# Mutations in a nanobody designed against Denitrovibrio acylphosphatase

The target is an acylphosphatase from Denitrovibrio, a member of a family of small enzymes that hydrolyse acyl phosphates.

Target sequence: MNRLHAVVYGRVQGVGYRAVVQKRAATLGVCGYVRNMPDGTVEIVAEGTEQVLIDLIDIANEGSGWCSVEKIDVAYSAAEGNLEDFSIAY

Starting nanobody (VHH) sequence: QVQLVESGGGLVQAGGSLRLSCAASGRTFSLYFVGWFRQAPGKEREFVAAINQKGNITYYADSVKGRFTISRDNAKNTVYLQMNSLKPEDTAVYYCAARELKGRFSVTEDYDYWGQGTQVTVSS

Predicted starting complex, target first:
Amino acid sequence: MNRLHAVVYGRVQGVGYRAVVQKRAATLGVCGYVRNMPDGTVEIVAEGTEQVLIDLIDIANEGSGWCSVEKIDVAYSAAEGNLEDFSIAY
Amino acid sequence: QVQLVESGGGLVQAGGSLRLSCAASGRTFSLYFVGWFRQAPGKEREFVAAINQKGNITYYADSVKGRFTISRDNAKNTVYLQMNSLKPEDTAVYYCAARELKGRFSVTEDYDYWGQGTQVTVSS
Repeated sequence: MNRLHAVVYGRVQGVGYRAVVQKRAATLGVCGYVRNMPDGTVEIVAEGTEQVLIDLIDIANEGSGWCSVEKIDVAYSAAEGNLEDFSIAY
Repeated sequence: QVQLVESGGGLVQAGGSLRLSCAASGRTFSLYFVGWFRQAPGKEREFVAAINQKGNITYYADSVKGRFTISRDNAKNTVYLQMNSLKPEDTAVYYCAARELKGRFSVTEDYDYWGQGTQVTVSS
């Protein structure tokens, strides 16, 4: 089990991005959250197997029709085991 | 089919910076997922960073996050590793590696093409 921290850049706030990510991530069984950041980026924190986390980043990069994902920075670390079902955080 | 040549290594004091380059010879580096790895004497080779073909998704080992930045310039067939705030524990031979994406893949494993490496030494 690994931990992922991702920062998503682009036209990703106010366009339904977090809802799309949460809905699709729920099908992966990943724990964690997605939230808007004050600087206009979106933060994703998640724990899962390496393959599940790769799939989550593919979801995050795909976005939806009103979103424009320009860049994602991802860091991996050891799982801490303190995250709950994937949700939108505030 | 692709040959990788690293450059930019050297001796630097702790707290300093270096920029590594990985130049590809061959038709198109933009078709490849590219990673940087490092190996210190007596230790296993470890993952440092990777970048997807388009250059818009970057991956980092936690130990280098915030200090190292991977980037690519597909017009120049080159991938870079900007290393800032260097520490003695960053001392290693740094390798550039590339792979095509086929089926299931790992960010940290199963790279097909490897450079010869460039030495980075960080002194206190």

The site combines a helical face (target E50, I54, I57 and N61) with the neighbouring strand (target E70 to S77). In the starting design, binder CDR2 and the framework just after it pair with this strand through backbone hydrogen bonds, while CDR3 lies against the helix. Numbering is sequential along each chain and follows no antibody scheme.

All structures, and all judgements of whether binding rises, falls or holds, are computed rather than measured. Mutations are always in the binder. Each variant is built on, and compared with, the best design so far, called the reference.

## The CDR2 and CDR3 loops

When N56Q+V107P is tested, predicted binding drops sharply. In the reference, binder N56 hydrogen-bonds to target N61 and pairs backbones with target I72, while the backbone of binder V107 bonds to target E50. Glutamine lengthens the first side chain, and proline removes the backbone NH of the second residue. Either could be responsible, but the variant cannot be placed reliably on the target, and both are discarded.

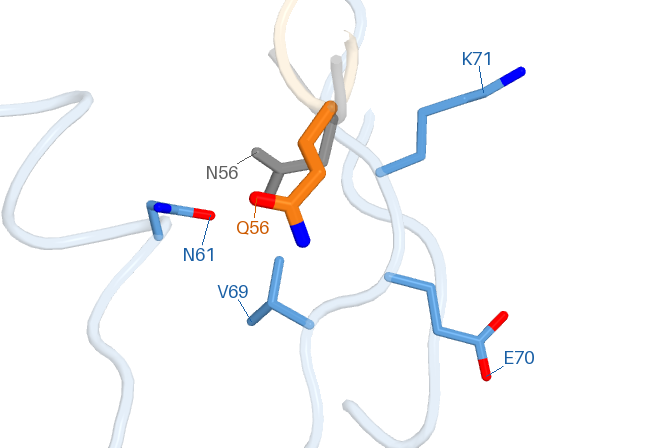
N56Q near target N61, V69, E70 and K71, with the old side chain in gray, the new one in orange and target residues in blue. Throughout, dashed lines are the polar contacts of just the one model drawn; some don't hold up in repeat predictions, and the text doesn't count them.

Following L101P, the target is predicted to be bound better than by the reference. Neither leucine nor proline at this CDR3 position keeps a steady contact with the target, so the contacts do not explain the gain. Proline restricts the backbone and may favor a useful loop shape. The variant becomes the reference.

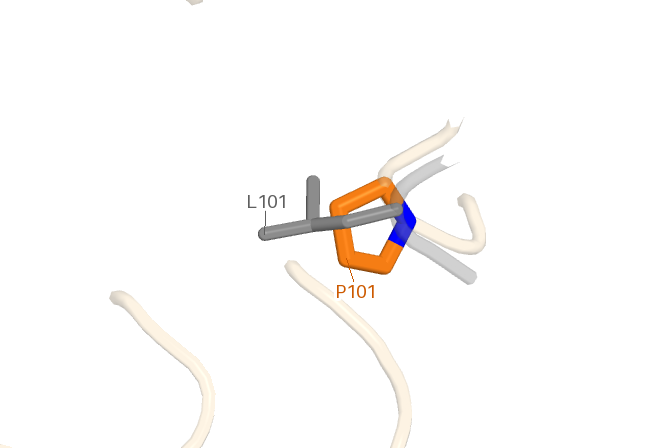
L101P, with no target residue close enough to be drawn.

Consider K54R+E100L, which is computed to worsen binding greatly. Binder K54 in CDR2 and E100 in CDR3 have no persistent target contacts, yet the variant yields no dependable complex. An indirect effect on the loops is possible, although it cannot be assigned to either mutation. Neither is kept.

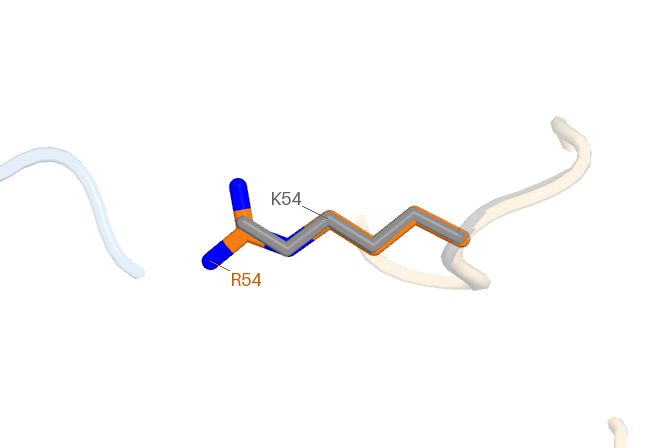
K54R, with no target residue within drawing range.

E100I+K102R+T108P on the binder puts predicted binding far above that of the reference. None of the new CDR3 residues touches the target consistently, and of the old ones only T108 grazes target E50. The changes appear at other positions. Binder R104 and F105 now pack against target E50, and the backbone hydrogen bond to that glutamate is lost at binder V107 and gained at F105. Binder Y59 and V107 also leave target Y76. This suggests that CDR3 settles differently on the helix. All three mutations are carried forward, with no way to divide the credit.

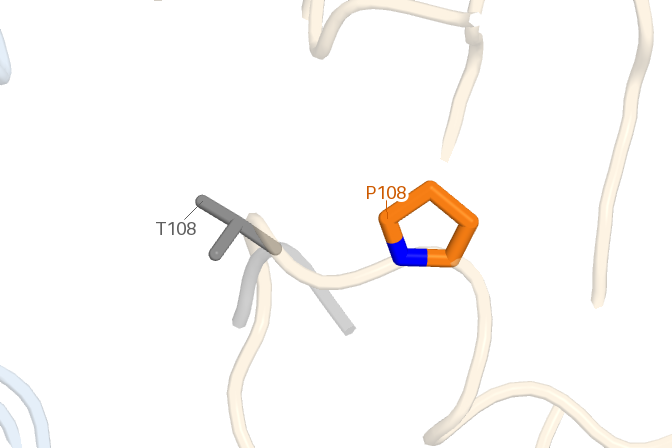
T108P, with the old binder superimposed on the new pose and no target residue close enough to be drawn.

## The strand edge and the patch around target E50

With T58R+R102K, the binder is predicted to bind more tightly. Position 58 in CDR2 keeps its backbone hydrogen bonds to target I72 and V74, and arginine turns the side-chain hydrogen bond with target D73 into a salt bridge, despite the nearby positive charge of target K71. Binder N56 gains packing on K71, while binder I57 loses it on target I72. Position 102 returns to lysine and remains out of contact. The salt bridge is a plausible source of the gain, though it is not tested alone. This variant is the new reference.

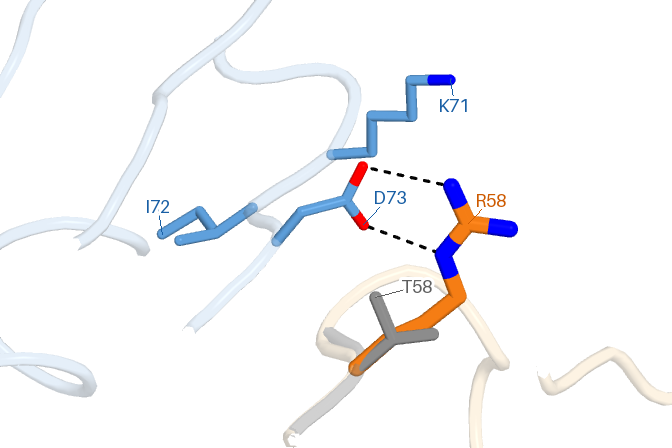
T58R beside target K71, I72 and D73.

When S106H is tested, modelled binding falls steeply. Binder S106 in CDR3 holds target E50 through both its backbone and its hydroxyl, and packs on target Y76. Histidine hydrogen-bonds to both residues, but the backbone bond is lost, and neighbouring binder F105 loses its own backbone bond and packing with E50. The larger ring probably keeps the loop backbone away from the glutamate. Serine stays.

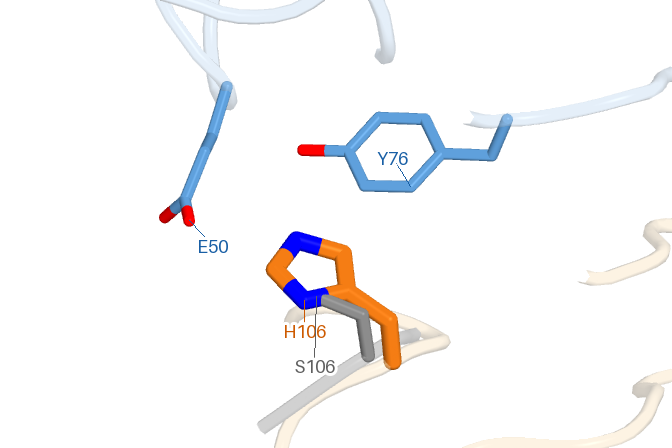
S106H with target E50 and Y76.

Following F105W, the target is expected to be bound much less well than by the reference. Binder F105 packs among target E50, I54 and Y76. Tryptophan retains the backbone bond to E50, touches I54 and Y76 and reaches target L53, but no longer packs on E50. In CDR2, binder N56 loses target K71 as binder I57 regains target I72. The patch seems to fit a phenyl ring better than the bulkier indole, and the mutation is dropped.

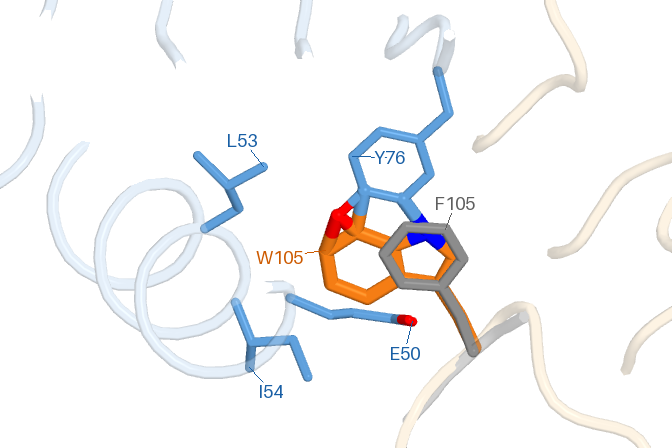
F105W among target E50, L53, I54 and Y76.

Consider Y59I, which leaves predicted binding about where it is. Binder Y59 in CDR2 packs on target I57 and V74, whereas isoleucine reaches only V74. A hydrophobic contact with the strand may be sufficient here, without the ring or its hydroxyl. As there is no clear gain, the reference keeps tyrosine.

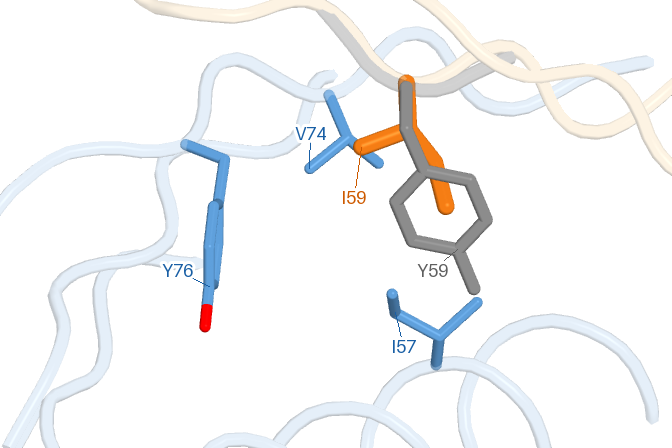
Y59I near target I57, V74 and Y76.

K54Y+R58T+G103K on the binder sends computed binding well below the reference. Threonine at position 58 preserves the backbone pairing but reduces the salt bridge with target D73 to a hydrogen bond, and binder N56 loses its packing on target K71. Position 54 stays clear of the target, and position 103 only brushes target I54, before and after. The result fits a useful role for R58, but the other mutations may contribute. None is retained.

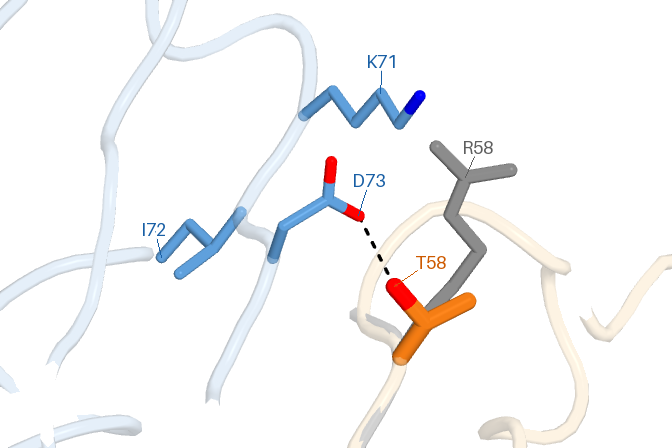
R58T beside target K71, I72 and D73.

## CDR3 against the helix

With R104N+F105R, the binder is modelled to bind far less tightly. Asparagine at position 104 adds a hydrogen bond to its packing on target E50. Arginine at 105, however, keeps only the contact with target I54, giving up E50 and Y76. Binder S106 also loses its backbone bond to E50 and its packing on Y76, and the CDR2 contacts shift. A flexible, charged side chain probably substitutes poorly for the ring on this largely nonpolar patch. The pair is rejected.

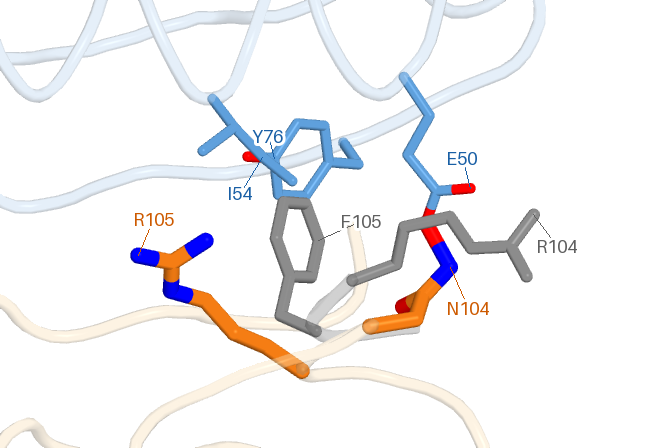
R104N+F105R with target E50, I54 and Y76.

When R104Y is tested, predicted binding declines heavily. Binder R104 packs on target E50, and tyrosine does so too while adding target Q51, so the contacts offer no clear explanation. Losing a positive charge near the glutamate could matter, although the reference shows no salt bridge there. Arginine is kept.

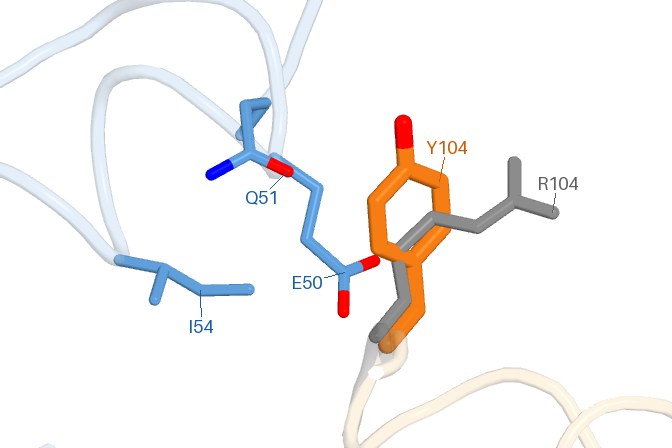
R104Y near target E50, Q51 and I54.

## Loop contacts on the helix and strand

Following N56E, the target is predicted to be bound far worse than by the reference. Binder N56 links the two parts of the site, hydrogen-bonding to target N61 in the helix while packing on K71 and pairing with I72 in the strand. Glutamate maintains none of these contacts. Its extra length and lack of a side-chain donor may both suit this junction poorly, and it is not adopted.

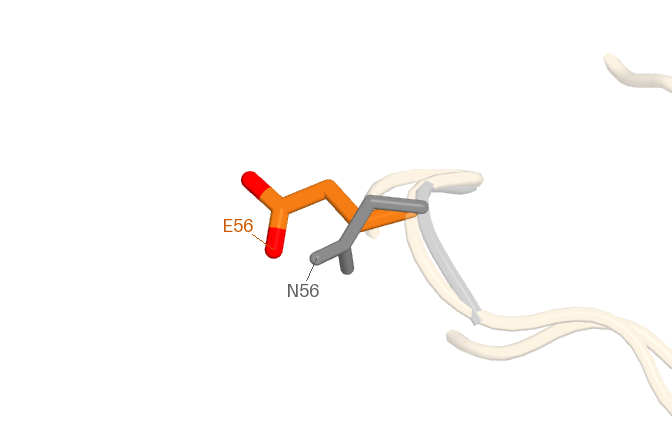
N56E, with the old binder superimposed on the new pose and no target residue near enough to be drawn.

Consider S106E, which is expected to weaken binding substantially. Serine's hydrogen bonds to target E50 give way to packing that brings two negative charges together, and the contact with target Y76 disappears. As with histidine, binder F105 also loses its hold on E50. A hydrogen bond gained between binder K65 and target H5 does not make up the difference. Bulk and repulsion probably act together, and serine again stays.

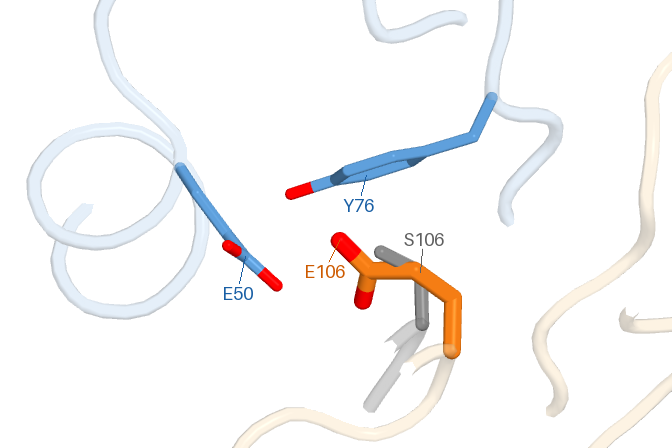
S106E with target E50 and Y76.

Y59T+V107N on the binder leaves modelled binding far below the reference. Threonine at position 59 touches target V74 but not target I57, while asparagine at 107 loses valine's marginal contact with target E50. The tolerated isoleucine has the same contacts as threonine, so these alone do not explain the drop. Threonine's smaller, more polar side chain or the change in CDR3 may be responsible. Neither mutation is kept.

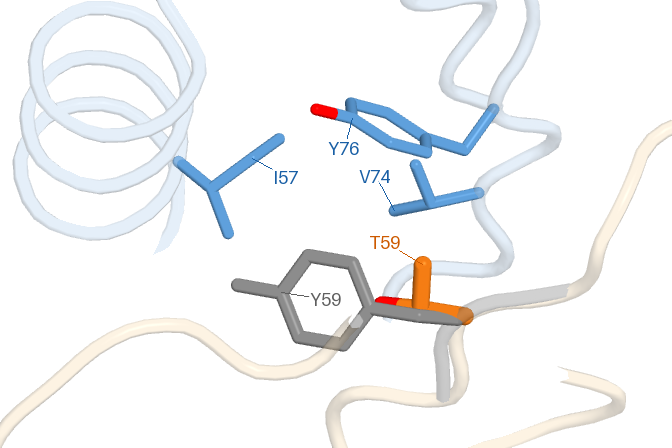
Y59T near target I57, V74 and Y76.

With Y59K, the binder is predicted to bind much more weakly. Tyrosine covers target I57 and V74, whereas the lysine variant has no reliable bound arrangement. Together with the isoleucine result, this suggests that the position needs hydrophobic character and accommodates a charge poorly. Tyrosine remains.

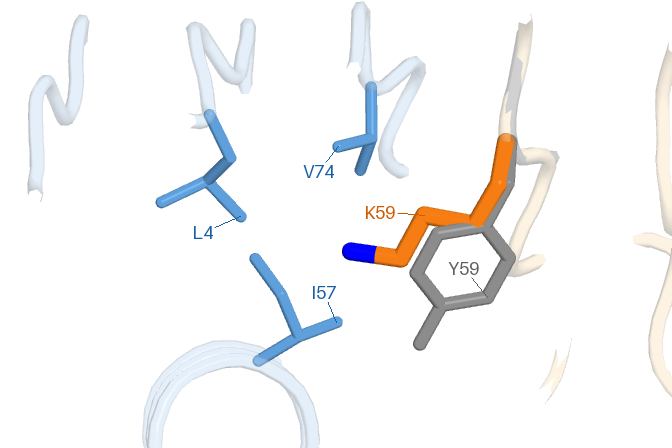
Y59K, with the variant superimposed on the earlier design's pose, near target L4, I57 and V74.

When F105D+S106D is tested, computed binding drops severely. In the reference, these residues supply backbone bonds to target E50 and packing on target I54 and Y76. The variant cannot be positioned with confidence. It removes the aromatic ring and introduces adjacent carboxylates where the loop meets a glutamate, and either change could be damaging. Both mutations are discarded.

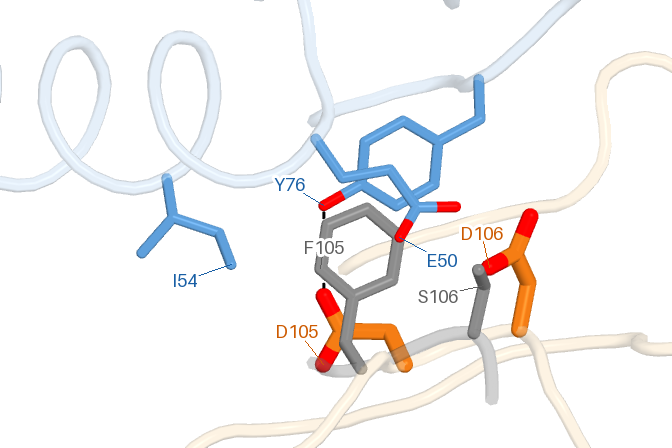
F105D+S106D with target E50, I54 and Y76.

## The CDR2 contact near target N61

Following I57F+V107I, the target is expected to be bound far less well than by the reference. Binder I57 rests on target I57 and N61, while binder V107 only skims target E50. No trustworthy complex emerges for the variant. Phenylalanine may be too bulky against the helix, but its effect is not separated from that of the CDR3 mutation. The reference is unchanged.

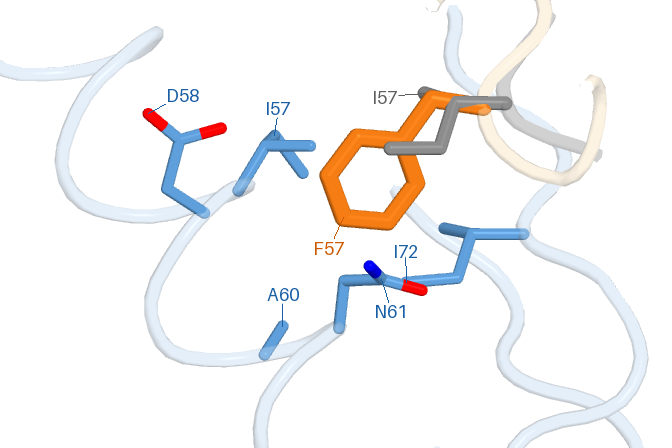
I57F near target I57, D58, A60, N61 and I72.

Consider I57A, which is predicted to reduce binding greatly. The packing of binder I57 on target I57 and N61 shrinks to glancing contacts with target I57 and I72. Because this mutation is made alone, it supports the inference that a methyl group is too small to fill the space between helix and strand. Isoleucine is retained.

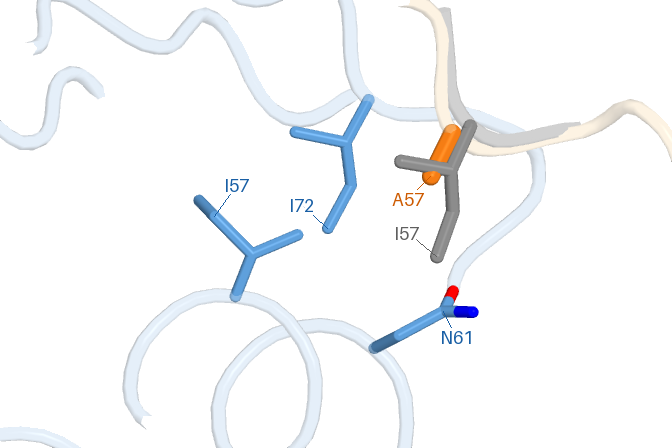
I57A with target I57, N61 and I72.

N56T+R104P+F105L on the binder takes predicted binding far down from the reference. Threonine at position 56 keeps the backbone pairing with target I72 but loses target N61 and K71. Proline at 104 still packs on target E50, whereas leucine at 105 makes only faint contact with E50 and I54 and lacks the backbone bond. Binder S106 leaves target Y76, and binder Y59 moves from target I57 to Y76. Both loops lose contacts, so no single mutation can be blamed, and none is carried forward.

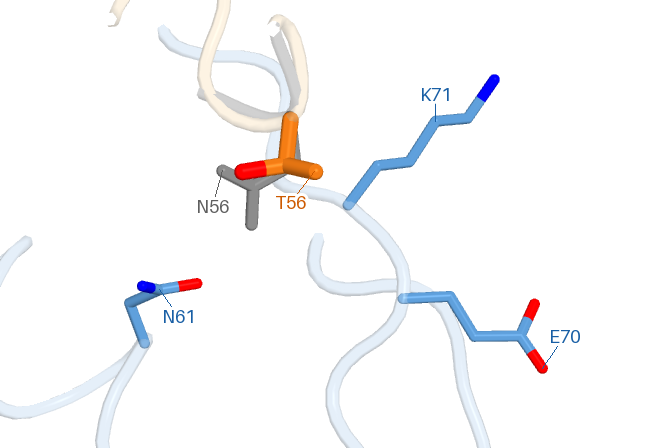
N56T near target N61, E70 and K71.

## The resulting interface

The best design overall is the reference established by T58R+R102K. It differs from the start by T58R+E100I+L101P+T108P, is predicted to bind far better, and has a confidently modelled interface.

Final sequence: QVQLVESGGGLVQAGGSLRLSCAASGRTFSLYFVGWFRQAPGKEREFVAAINQKGNIRYYADSVKGRFTISRDNAKNTVYLQMNSLKPEDTAVYYCAARIPKGRFSVPEDYDYWGQGTQVTVSS

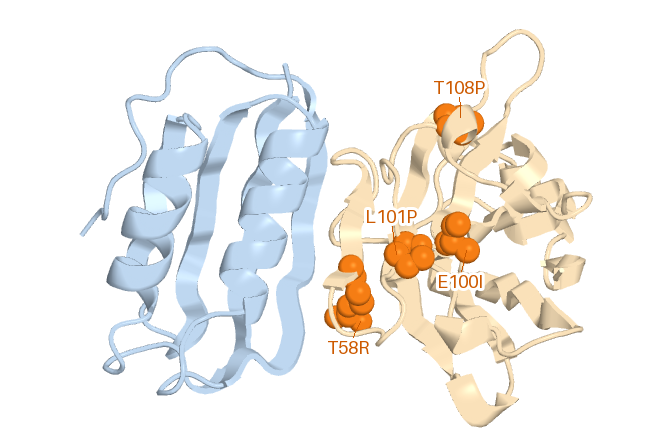
The whole final complex, with the target in pale blue, the binder in pale orange and the side chains that differ from the start as orange spheres.

Along the target strand, the predictions favor backbone pairing from binder N56, R58, Y60 and D62 to target I72, V74 and Y76, with binder K65 resting on target A75. The preferred side chains are a short amide at binder 56 for target N61, isoleucine at 57 against the helix, and probably arginine at 58 for target D73. Position 59 is best served by a sizeable hydrophobic residue over target V74, either tyrosine or isoleucine.

On the helix, the predictions favor a CDR3 that holds target E50 through the backbone of binder 105 and 106. This goes with arginine at 104, phenylalanine at 105 against target I54 and Y76, and a small hydroxyl side chain at 106. Binder I100, P101 and P108 may help by shaping the loop without touching the target, although only P101 is tested alone.

The predictions disfavor acidic residues at binder 56 or 106, lysine at 59, alanine at 57, tyrosine at 104 and larger side chains at 105 or 106. A new side-chain contact is a poor trade when it costs the backbone hydrogen bonds to target E50.